# A minibinder against a putative superoxide reductase from Magnetofaba australis

Target sequence: MDMISRRALIQAAAVTGVGVVASAAPARAMQPVDAKMAGGVYYTAAYPGRWSGKAASHAPRITVTPQADGAKAVEIVTEHKMHGYKHYIVKHVLLDANYGFLDETVFNPESDEAKSTHTLPPGYTGPVYALSMCNLHDVWLSAAQA

Starting binder, 92 residues: MTAKEEFKKVVESKKSLFNGKLKFEIYGDGDDPIFYMAINEGNSVTVEIMKDGTYMVLSQNGEYEREFFDDIEDAKELLVEFLEELAESLKQ

Co-folded model of the target and the binder:
């Protein structure tokens, strides 16, 4: 085992901020944890799979806003028209850092925009994920830091 | 003949099964038009001509059944089957 090689790799990460990039890899943290699934099981802006060209209208946008009581509000928006039951965003799901269920909003496509608001558990920090399900174009995932 | 016209012809060839009760719409801009055939809001068939040159054929008629094809003839064959099933649901 070459101890110099392992140290050189660690130092290269630290010098370029790769340790910071690995920890600040918001772009990499914005990617799904399991790259084998993105673009096939669920879809992301980076890995749209069979749905090339549909990310802008299907990948959910997540906005986290601190509130006065110390809680955090999470807004999820899918920029998708609601065409009644023929073509619509069925639901949003908010997930914690371990993909555990936090909250869900099921939409009425005749009256709702594809926009939902959620509240994180008190004291929550770390990544959150949103799922946005289209009735035609599968489930899309986005990530944000809370 | 374009793929859009080929799917239109299939739907037109099966409209008589529905006695005027089939709602048929084509929507979507640019490269991937979507065909919607419904007898009500809960029972429908959908076809999409996808940007990558493949075809999605979907039935939402009691069950969700979706298939993808590279060959338009295979897609048209399944569309016929789904439309015939949709018409049977109208007769209940």
């Amino acid at each position: 085992m070459d101890m110099i090689s392992r140290r050189a790799l660690i130092q290269a990460a630290a010098v370029t901020g790769v340790g910071v990039v690995a920890s600040a890899a918001p772009a990499r943290a914005m990617q799904p944890v399991d790259a084998k699934m993105a673009g096939g099981v669920y879809y992301t802006a980076a890995y749209p799979g069979r749905w090339s060209g549909k990310a802008a209208s299907h990948a959910p946008r997540i906005t986290v806003t601190p509130q006065a009581d110390g809680a955090k509000a999470v807004e999820i928006v899918t920029e998708h028209k609601m065409h009644g039951y023929k073509h619509y965003i069925v639901k949003h799901v908010l997930l914690d850092a371990n993909y555990g269920f936090l909250d869900e909003t099921v939409f009425n496509p005749e009256s709702d925009e594809a926009k939902s608001t959620h509240t994180l558990p008190p004291g929550y920090t770390g990544p959150v994920y949103a799922l946005s399900m289209c009735n035609l174009h599968d489930v899309w995932l986005s990530a944000a830091q809370a | 003949m374009t793929a859009k016209e080929e799917f239109k012809k299939v739907v037109e060839s099966k409209k008589s099964l529905f006695n005027g009760k089939l709602k048929f719409e084509i929507y979507g801009d640019g490269d991937d038009p979507i065909f919607y055939m419904a007898i009500n809001e809960g029972n429908s068939v959908t076809v999409e001509i996808m940007k990558d040159g493949t075809y999605m054929v979907l039935s939402q008629n009691g069950e969700y059944e979706r298939e993808f094809f590279d060959d338009i003839e295979d897609a048209k064959e399944l569309l016929v089957e789904f439309l015939e099933e949709l018409a049977e649901s109208l007769k209940q």

The binder laid its β-sheet across several target loops, which offered positive charges (Arg50, Lys54, Lys86), rings (Trp51, Tyr85, His87, His137) and a stretch from Asn135 to Asp138. Each candidate was made from the incumbent, the best design so far, and compared with it. All structures here were predicted, and the outcomes come from computed assessments of their interfaces, not from measurements.

## The middle of the sheet

The first candidate paired I34V in strand 2 with Q60E in strand 4. Binder Ile34 had grazed target His87, Leu136 and His137, and binder Gln60 had grazed target Asn135 and Leu136. It ranked lower. The binder shifted, with its Val34 brushing only target Leu136 and its Glu60 only target Asn135, so even light contacts may have helped seat the sheet.

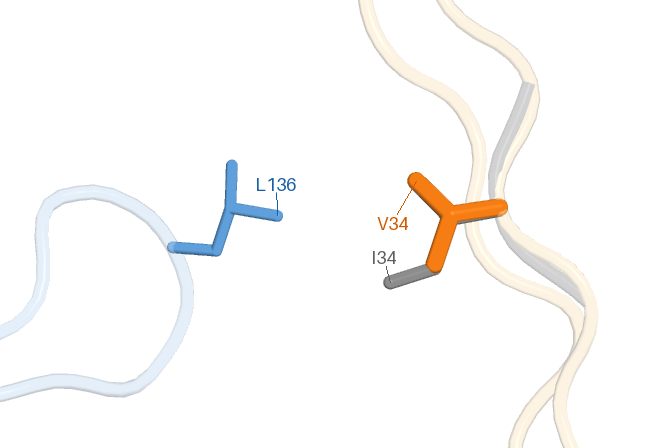
I34V near target Leu136, with the old binder overlaid on the new pose; old side chains are gray, new ones orange and target residues blue. These views use one predicted model apiece and draw its polar contacts as dashes; the text counts only contacts that most of the models share.

Next came E41M, E48R and L58M. The binder's loop residue Glu41 had rested on target Tyr85, near the like-charged Glu110. In strand 3, binder Glu48 had formed a salt bridge with target Lys54 and both hydrogen-bonded to and packed against target His137. Binder Leu58 had skimmed target Leu136. The candidate was predicted to bind far worse, and could not be placed reliably. An arginine facing the target's lysine was a plausible cause.

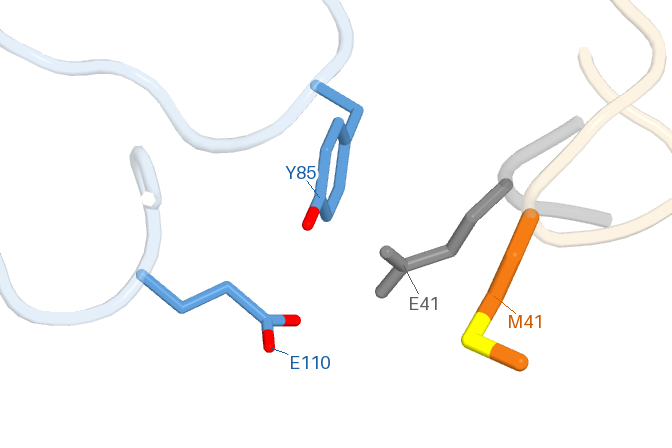
E41M overlaid on the earlier pose, beside target Tyr85 and Glu110.

E41L and E48Q neutralized those same two binder glutamates, and were predicted to destabilize the complex greatly. Binder Leu41 still lay against target Tyr85, and binder Gln48 kept the hydrogen bond to target His137, but the salt bridge was gone. Binder Met50 also left target Arg50. Since glutamine nearly matches glutamate in shape, charge probably mattered here.

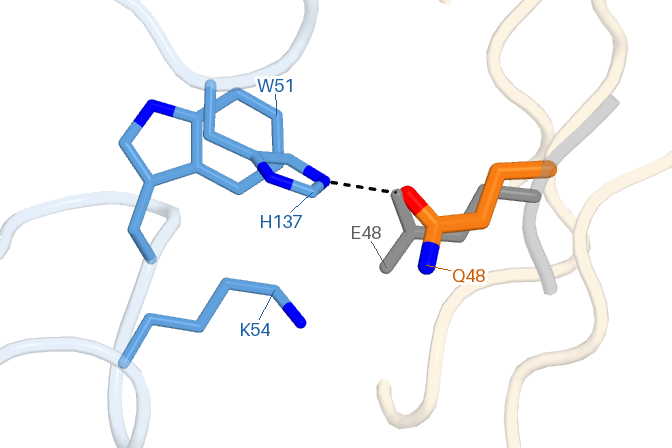
E48Q with target Trp51, Lys54 and His137.

## The edge strands and loops

E41D shortened the binder's loop acid, while F68Y added a hydroxyl to a strand 5 ring that had rested on target Arg50 and Trp51. The pair ranked lower. Binder Asp41 kept the old contacts; binder Tyr68 hydrogen-bonded to and packed against target Arg50 but lost Trp51. The polar bond may have been poor compensation for aromatic packing.

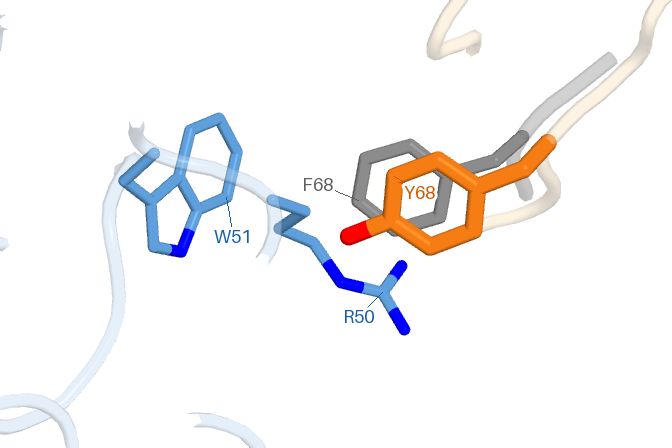
F68Y with target Arg50 and Trp51.

E25Q altered the strand 1 glutamate that had paired with target Lys86, and E41P the loop residue beside target Tyr85. Predicted binding was much worse. Binder Gln25 made only a hydrogen bond to that lysine, and binder Pro41 made no lasting contact. Farther off, binder Met50 left target Arg50 and binder Tyr64 lost its bond to the target's Asn135 backbone, suggesting a wider loosening.

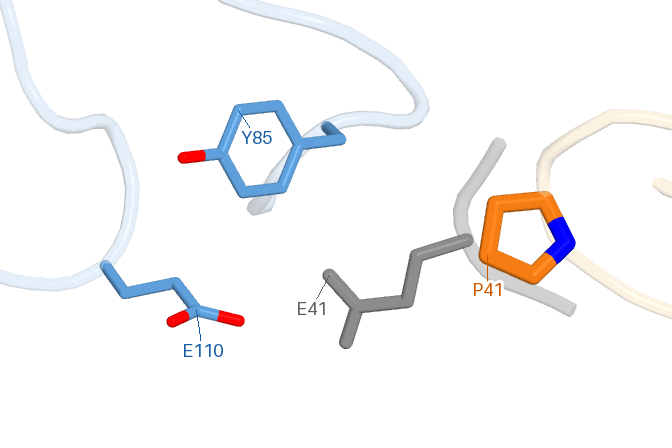
E41P with target Tyr85 and Glu110.

M56E changed a strand 4 residue that had brushed target Trp51 and Leu136, and F68L replaced the binder ring lying on target Arg50 and Trp51. This candidate ranked far lower, with no dependable placement. A charge beside hydrophobic groups, or the loss of the ring, could have been responsible.

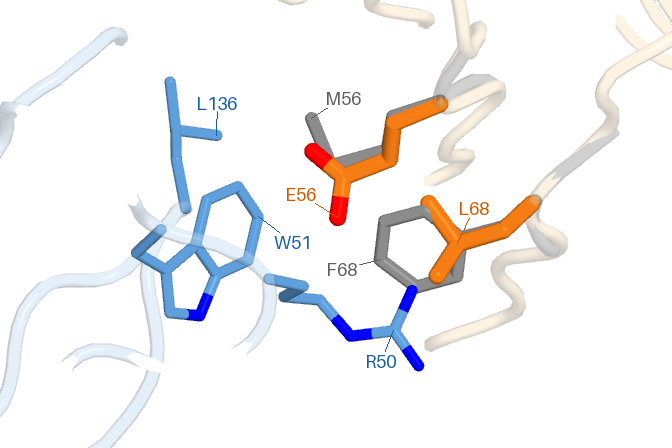
M56E and F68L overlaid on the earlier pose, with target Arg50, Trp51 and Leu136.

Y27H and R66Y spanned the sheet. Binder Tyr27, in strand 1, had leaned on target Lys86 and His87. Binder Arg66, in strand 5, had hydrogen-bonded to the target's Leu136 backbone and formed a salt bridge with its Asp138. The swaps were predicted to destabilize the complex severely, and the docking became uncertain. Tyrosine could not have supplied the arginine's charge pairing.

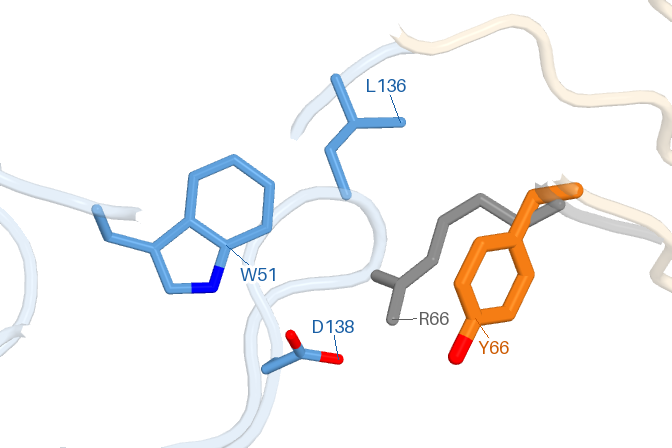
R66Y overlaid on the earlier pose, with target Trp51, Leu136 and Asp138.

R66G removed that arginine's side chain, alongside Y36E in strand 2, where the binder's tyrosine had packed against target Lys86. The design ranked far lower and had no trustworthy pose. Glutamate might have complemented the lysine, but the candidate gave up both a ring and a salt bridge, and glycine tends to weaken strands.

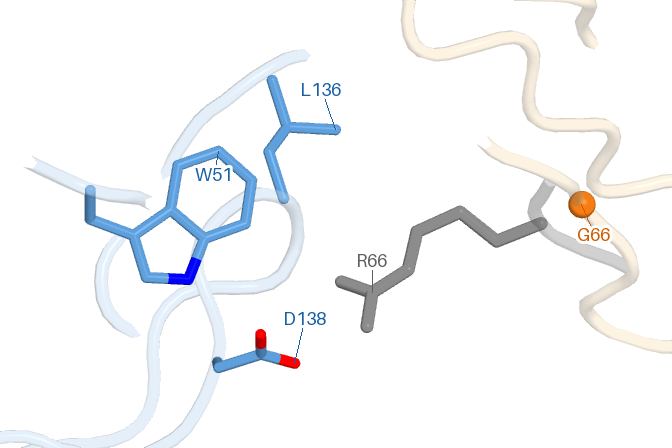
R66G overlaid on the earlier pose, with target Trp51, Leu136 and Asp138.

G30D and D52N both fell in binder loops, where Gly30 had made no lasting contact and Asp52 had only grazed target Arg50. The candidate was predicted to bind better and became the incumbent. Binder Asp30 and Asn52 touched the target no more than their predecessors, so the contacts left the gain unexplained.

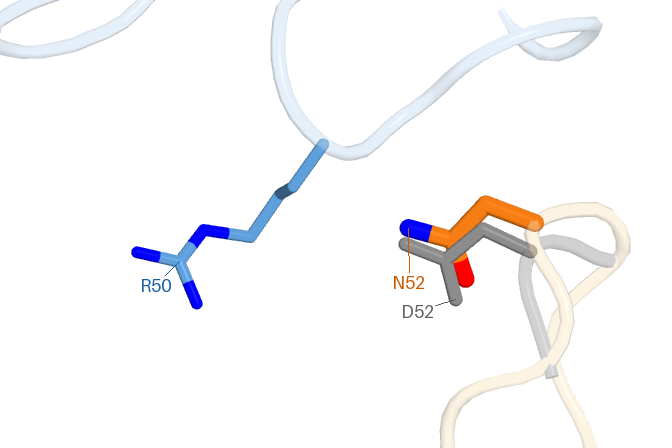
D52N near target Arg50.

On that background, E25L replaced the binder's partner for target Lys86, and Q60A trimmed a residue that had brushed target Asn135. The pair ranked far lower, without a credible docking. Losing polar groups beside polar target residues was a possible reason.

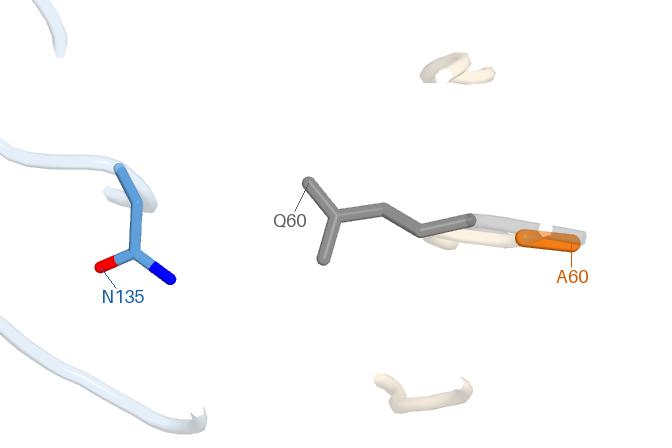
Q60A overlaid on the earlier pose, near target Asn135.

E41I, K51R and R66L followed. Binder Glu41 had lain on target Tyr85, the binder's loop residue Lys51 had skimmed target Ser52 and Gly53, and binder Arg66 had held target Leu136 and Asp138. Binding was predicted to be far worse, and no reliable pose emerged. Leucine could make neither of the arginine's polar bonds, though the other swaps may have contributed.

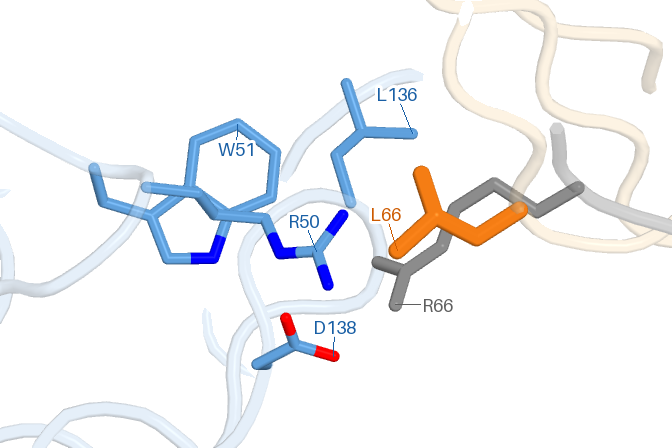
R66L overlaid on the earlier pose, with target Arg50, Trp51, Leu136 and Asp138.

G42E, in a loop, and T54S, in strand 4, changed binder residues with no persistent target contact. This candidate ranked higher, and both swaps were carried forward. Neither new side chain engaged the target, so any benefit was presumably indirect.

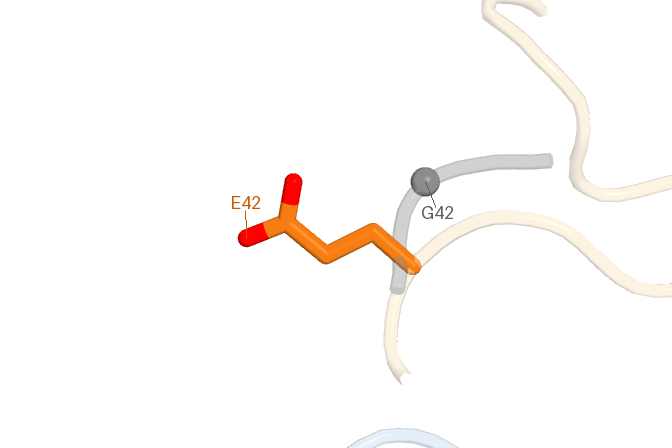
G42E, with no target residue near enough to draw.

Y27I, L58F and R66Y were then combined. Binder Tyr27 had rested on target Lys86 and His87, hydrogen-bonding to the latter, and binder Leu58 had grazed target Asn135 and Leu136. Binder Arg66 had kept its usual bonds despite the nearby positive charge of target Arg50. The trio ranked far lower and could not be docked with confidence. Every candidate lacking that binder arginine had fared this way, which implicated it without isolating it.

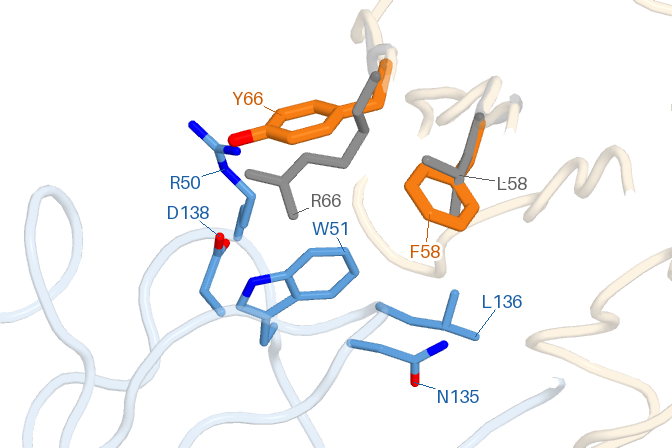
R66Y and L58F overlaid on the earlier pose, with target Arg50, Trp51, Asn135, Leu136 and Asp138.

## Around target Lys54 and the histidines

Y27Q, G28E and D29E rewrote the end of strand 1, where only binder Tyr27 had held the target, at Lys86 and His87. They were predicted to stabilize the complex, giving a new incumbent. The pose shifted, and binder Gln27 merely brushed target His83. Binder Glu29, however, made a salt bridge and a backbone hydrogen bond with target Lys54, and hydrogen-bonded to target His80, His87 and His137. Binder Asp30 now packed against target Gly53 and Lys54, pairing with the lysine's charge.

Glutamate's extra reach plausibly enabled this network, although the swaps were not tested separately. The gain came despite binder Glu25 losing its salt bridge with target Lys86 and binder Thr46 leaving target Leu136.

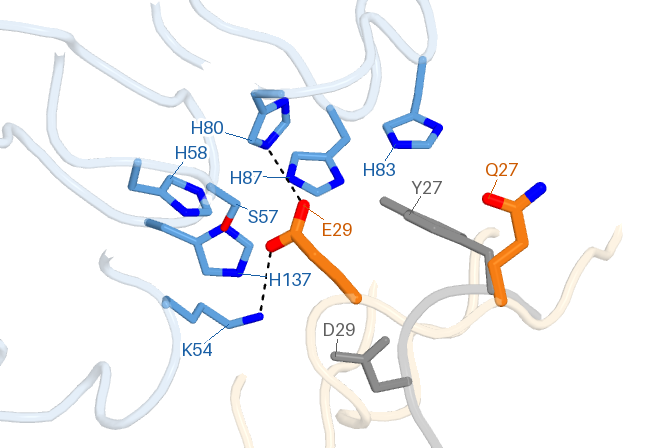
D29E and Y27Q with target Lys54, His80, His83, His87 and His137, the old binder overlaid on the new pose.

E48M replaced the strand 3 acid that had bound target Lys54 and His137, while L78K changed a helix 2 residue without target contacts. The candidate ranked far lower. Binder Met48 packed against target Trp51, Leu136 and His137, but the pose moved. Binder Glu25 regained target Lys86, while binder Glu29 lost target Lys54 and His80. Hydrophobic contact apparently could not replace the polar network.

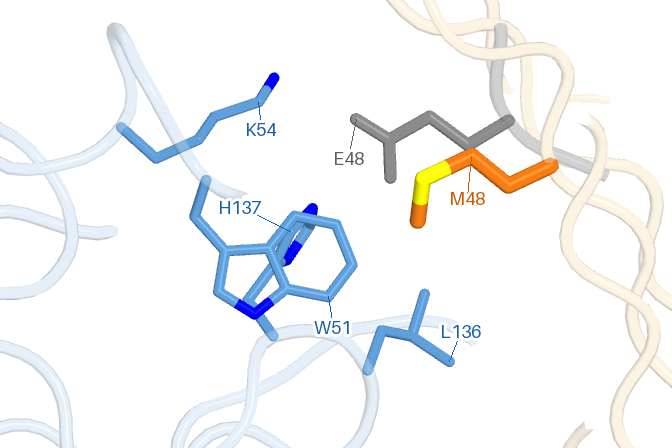
E48M with target Trp51, Lys54, Leu136 and His137.

D30N, E48T and E67Q neutralized three binder acids. Of these, Asp30 had engaged target Gly53, Lys54 and Ser57, Glu48 had held target Lys54 and His137, and Glu67 had made no steady contact. The design was predicted to bind much worse, with its placement unresolved. Stripping acidic partners from the target's lysine was the likely cost.

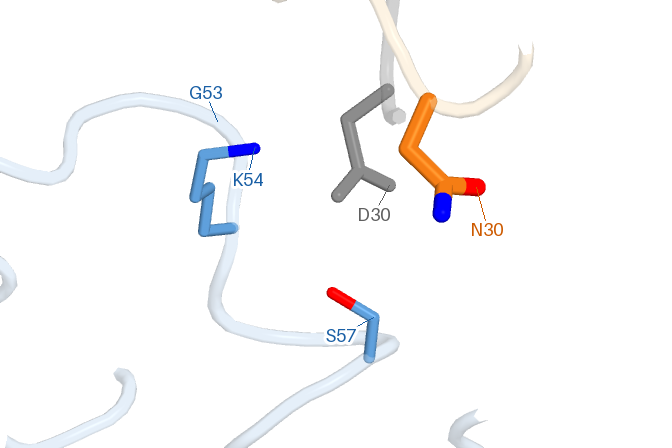
D30N overlaid on the earlier pose, with target Gly53, Lys54 and Ser57.

E48W put a large ring in place of the same partner of target Lys54 and His137, and E77R reversed a helix 2 charge that had no target contact. They were predicted to destabilize the complex strongly. Binder Trp48 lay against target His87, Leu136 and His137, but in the shifted pose binder Glu29 lost its salt bridge and its bonds to target His80 and His137. As with methionine, added packing seemed no substitute for the acid.

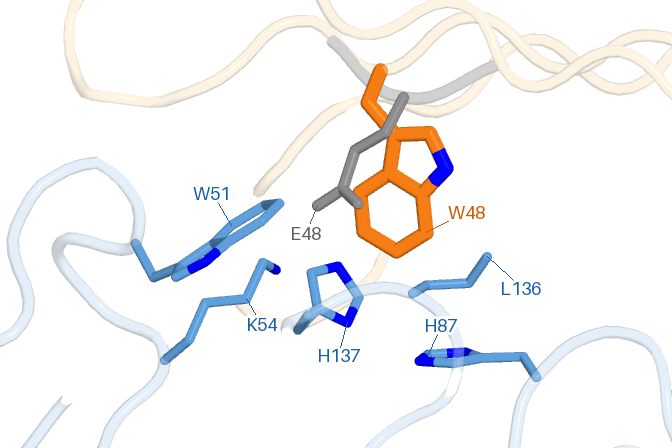
E48W with target Trp51, Lys54, His87, Leu136 and His137.

D30F, L58E and E85Y altered the binder's loop acid on target Gly53, Lys54 and Ser57, a leucine resting on target Leu136, and a helix 2 glutamate grazing target Met3. The candidate ranked far lower. Binder Phe30 settled against target His80, His83 and His87, binder Glu58 only skimmed target Asn135 and Leu136, and binder Tyr85 made no lasting contact. The pose shifted and binder Glu29 lost target Lys54 and His80, perhaps displaced by the ring.

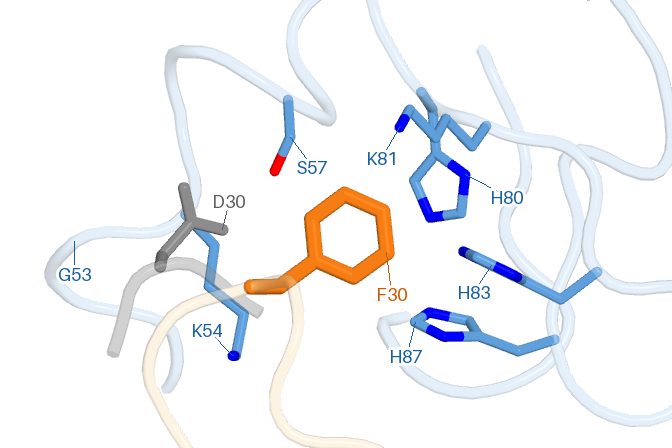
D30F with target Gly53, Lys54, Ser57, His80, His83 and His87.

## The whole interface

The best design carried Y27Q, G28E, D29E, G30D, G42E, D52N and T54S. It ranked far higher than the start, and its interface was predicted with confidence.

Final sequence: MTAKEEFKKVVESKKSLFNGKLKFEIQEEDDDPIFYMAINEENSVTVEIMKNGSYMVLSQNGEYEREFFDDIEDAKELLVEFLEELAESLKQ

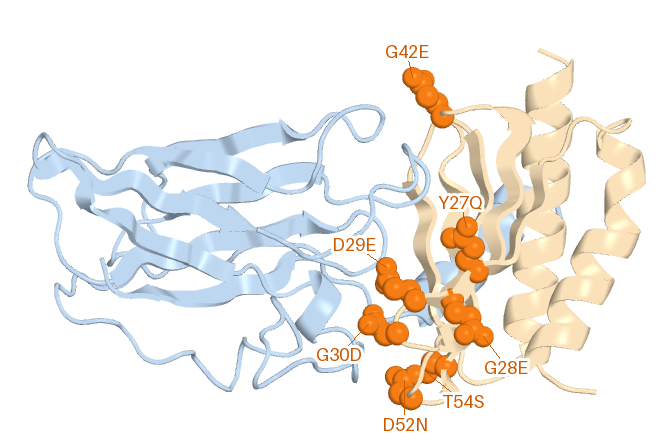
The final complex, with the target pale blue, the binder pale orange and side chains that differ from the start as orange spheres.

Because swaps always came in groups, individual preferences remained inferences. The predictions favored a cluster of acids around target Lys54: binder Glu29, Asp30, Asp32 and Glu48, with the glutamates also hydrogen-bonding to target histidines. Across the sheet they favored binder Arg66 against target Asp138 and the Leu136 backbone, with binder Gln60 and Tyr64 hydrogen-bonding to target Asn135. Packing came from binder Met50 and Phe68 on target Arg50 and Trp51, binder Met56 and Leu58 on target Leu136, and binder Tyr36 on target Lys86 and His87.

The predictions disfavored neutral or positive side chains at binder position 48, bulk at 30, acids at 56 or 58, and replacement of binder Arg66 or Phe68. Nor did any candidate that changed binder Glu41 rank higher, despite the like charge of target Glu110 nearby.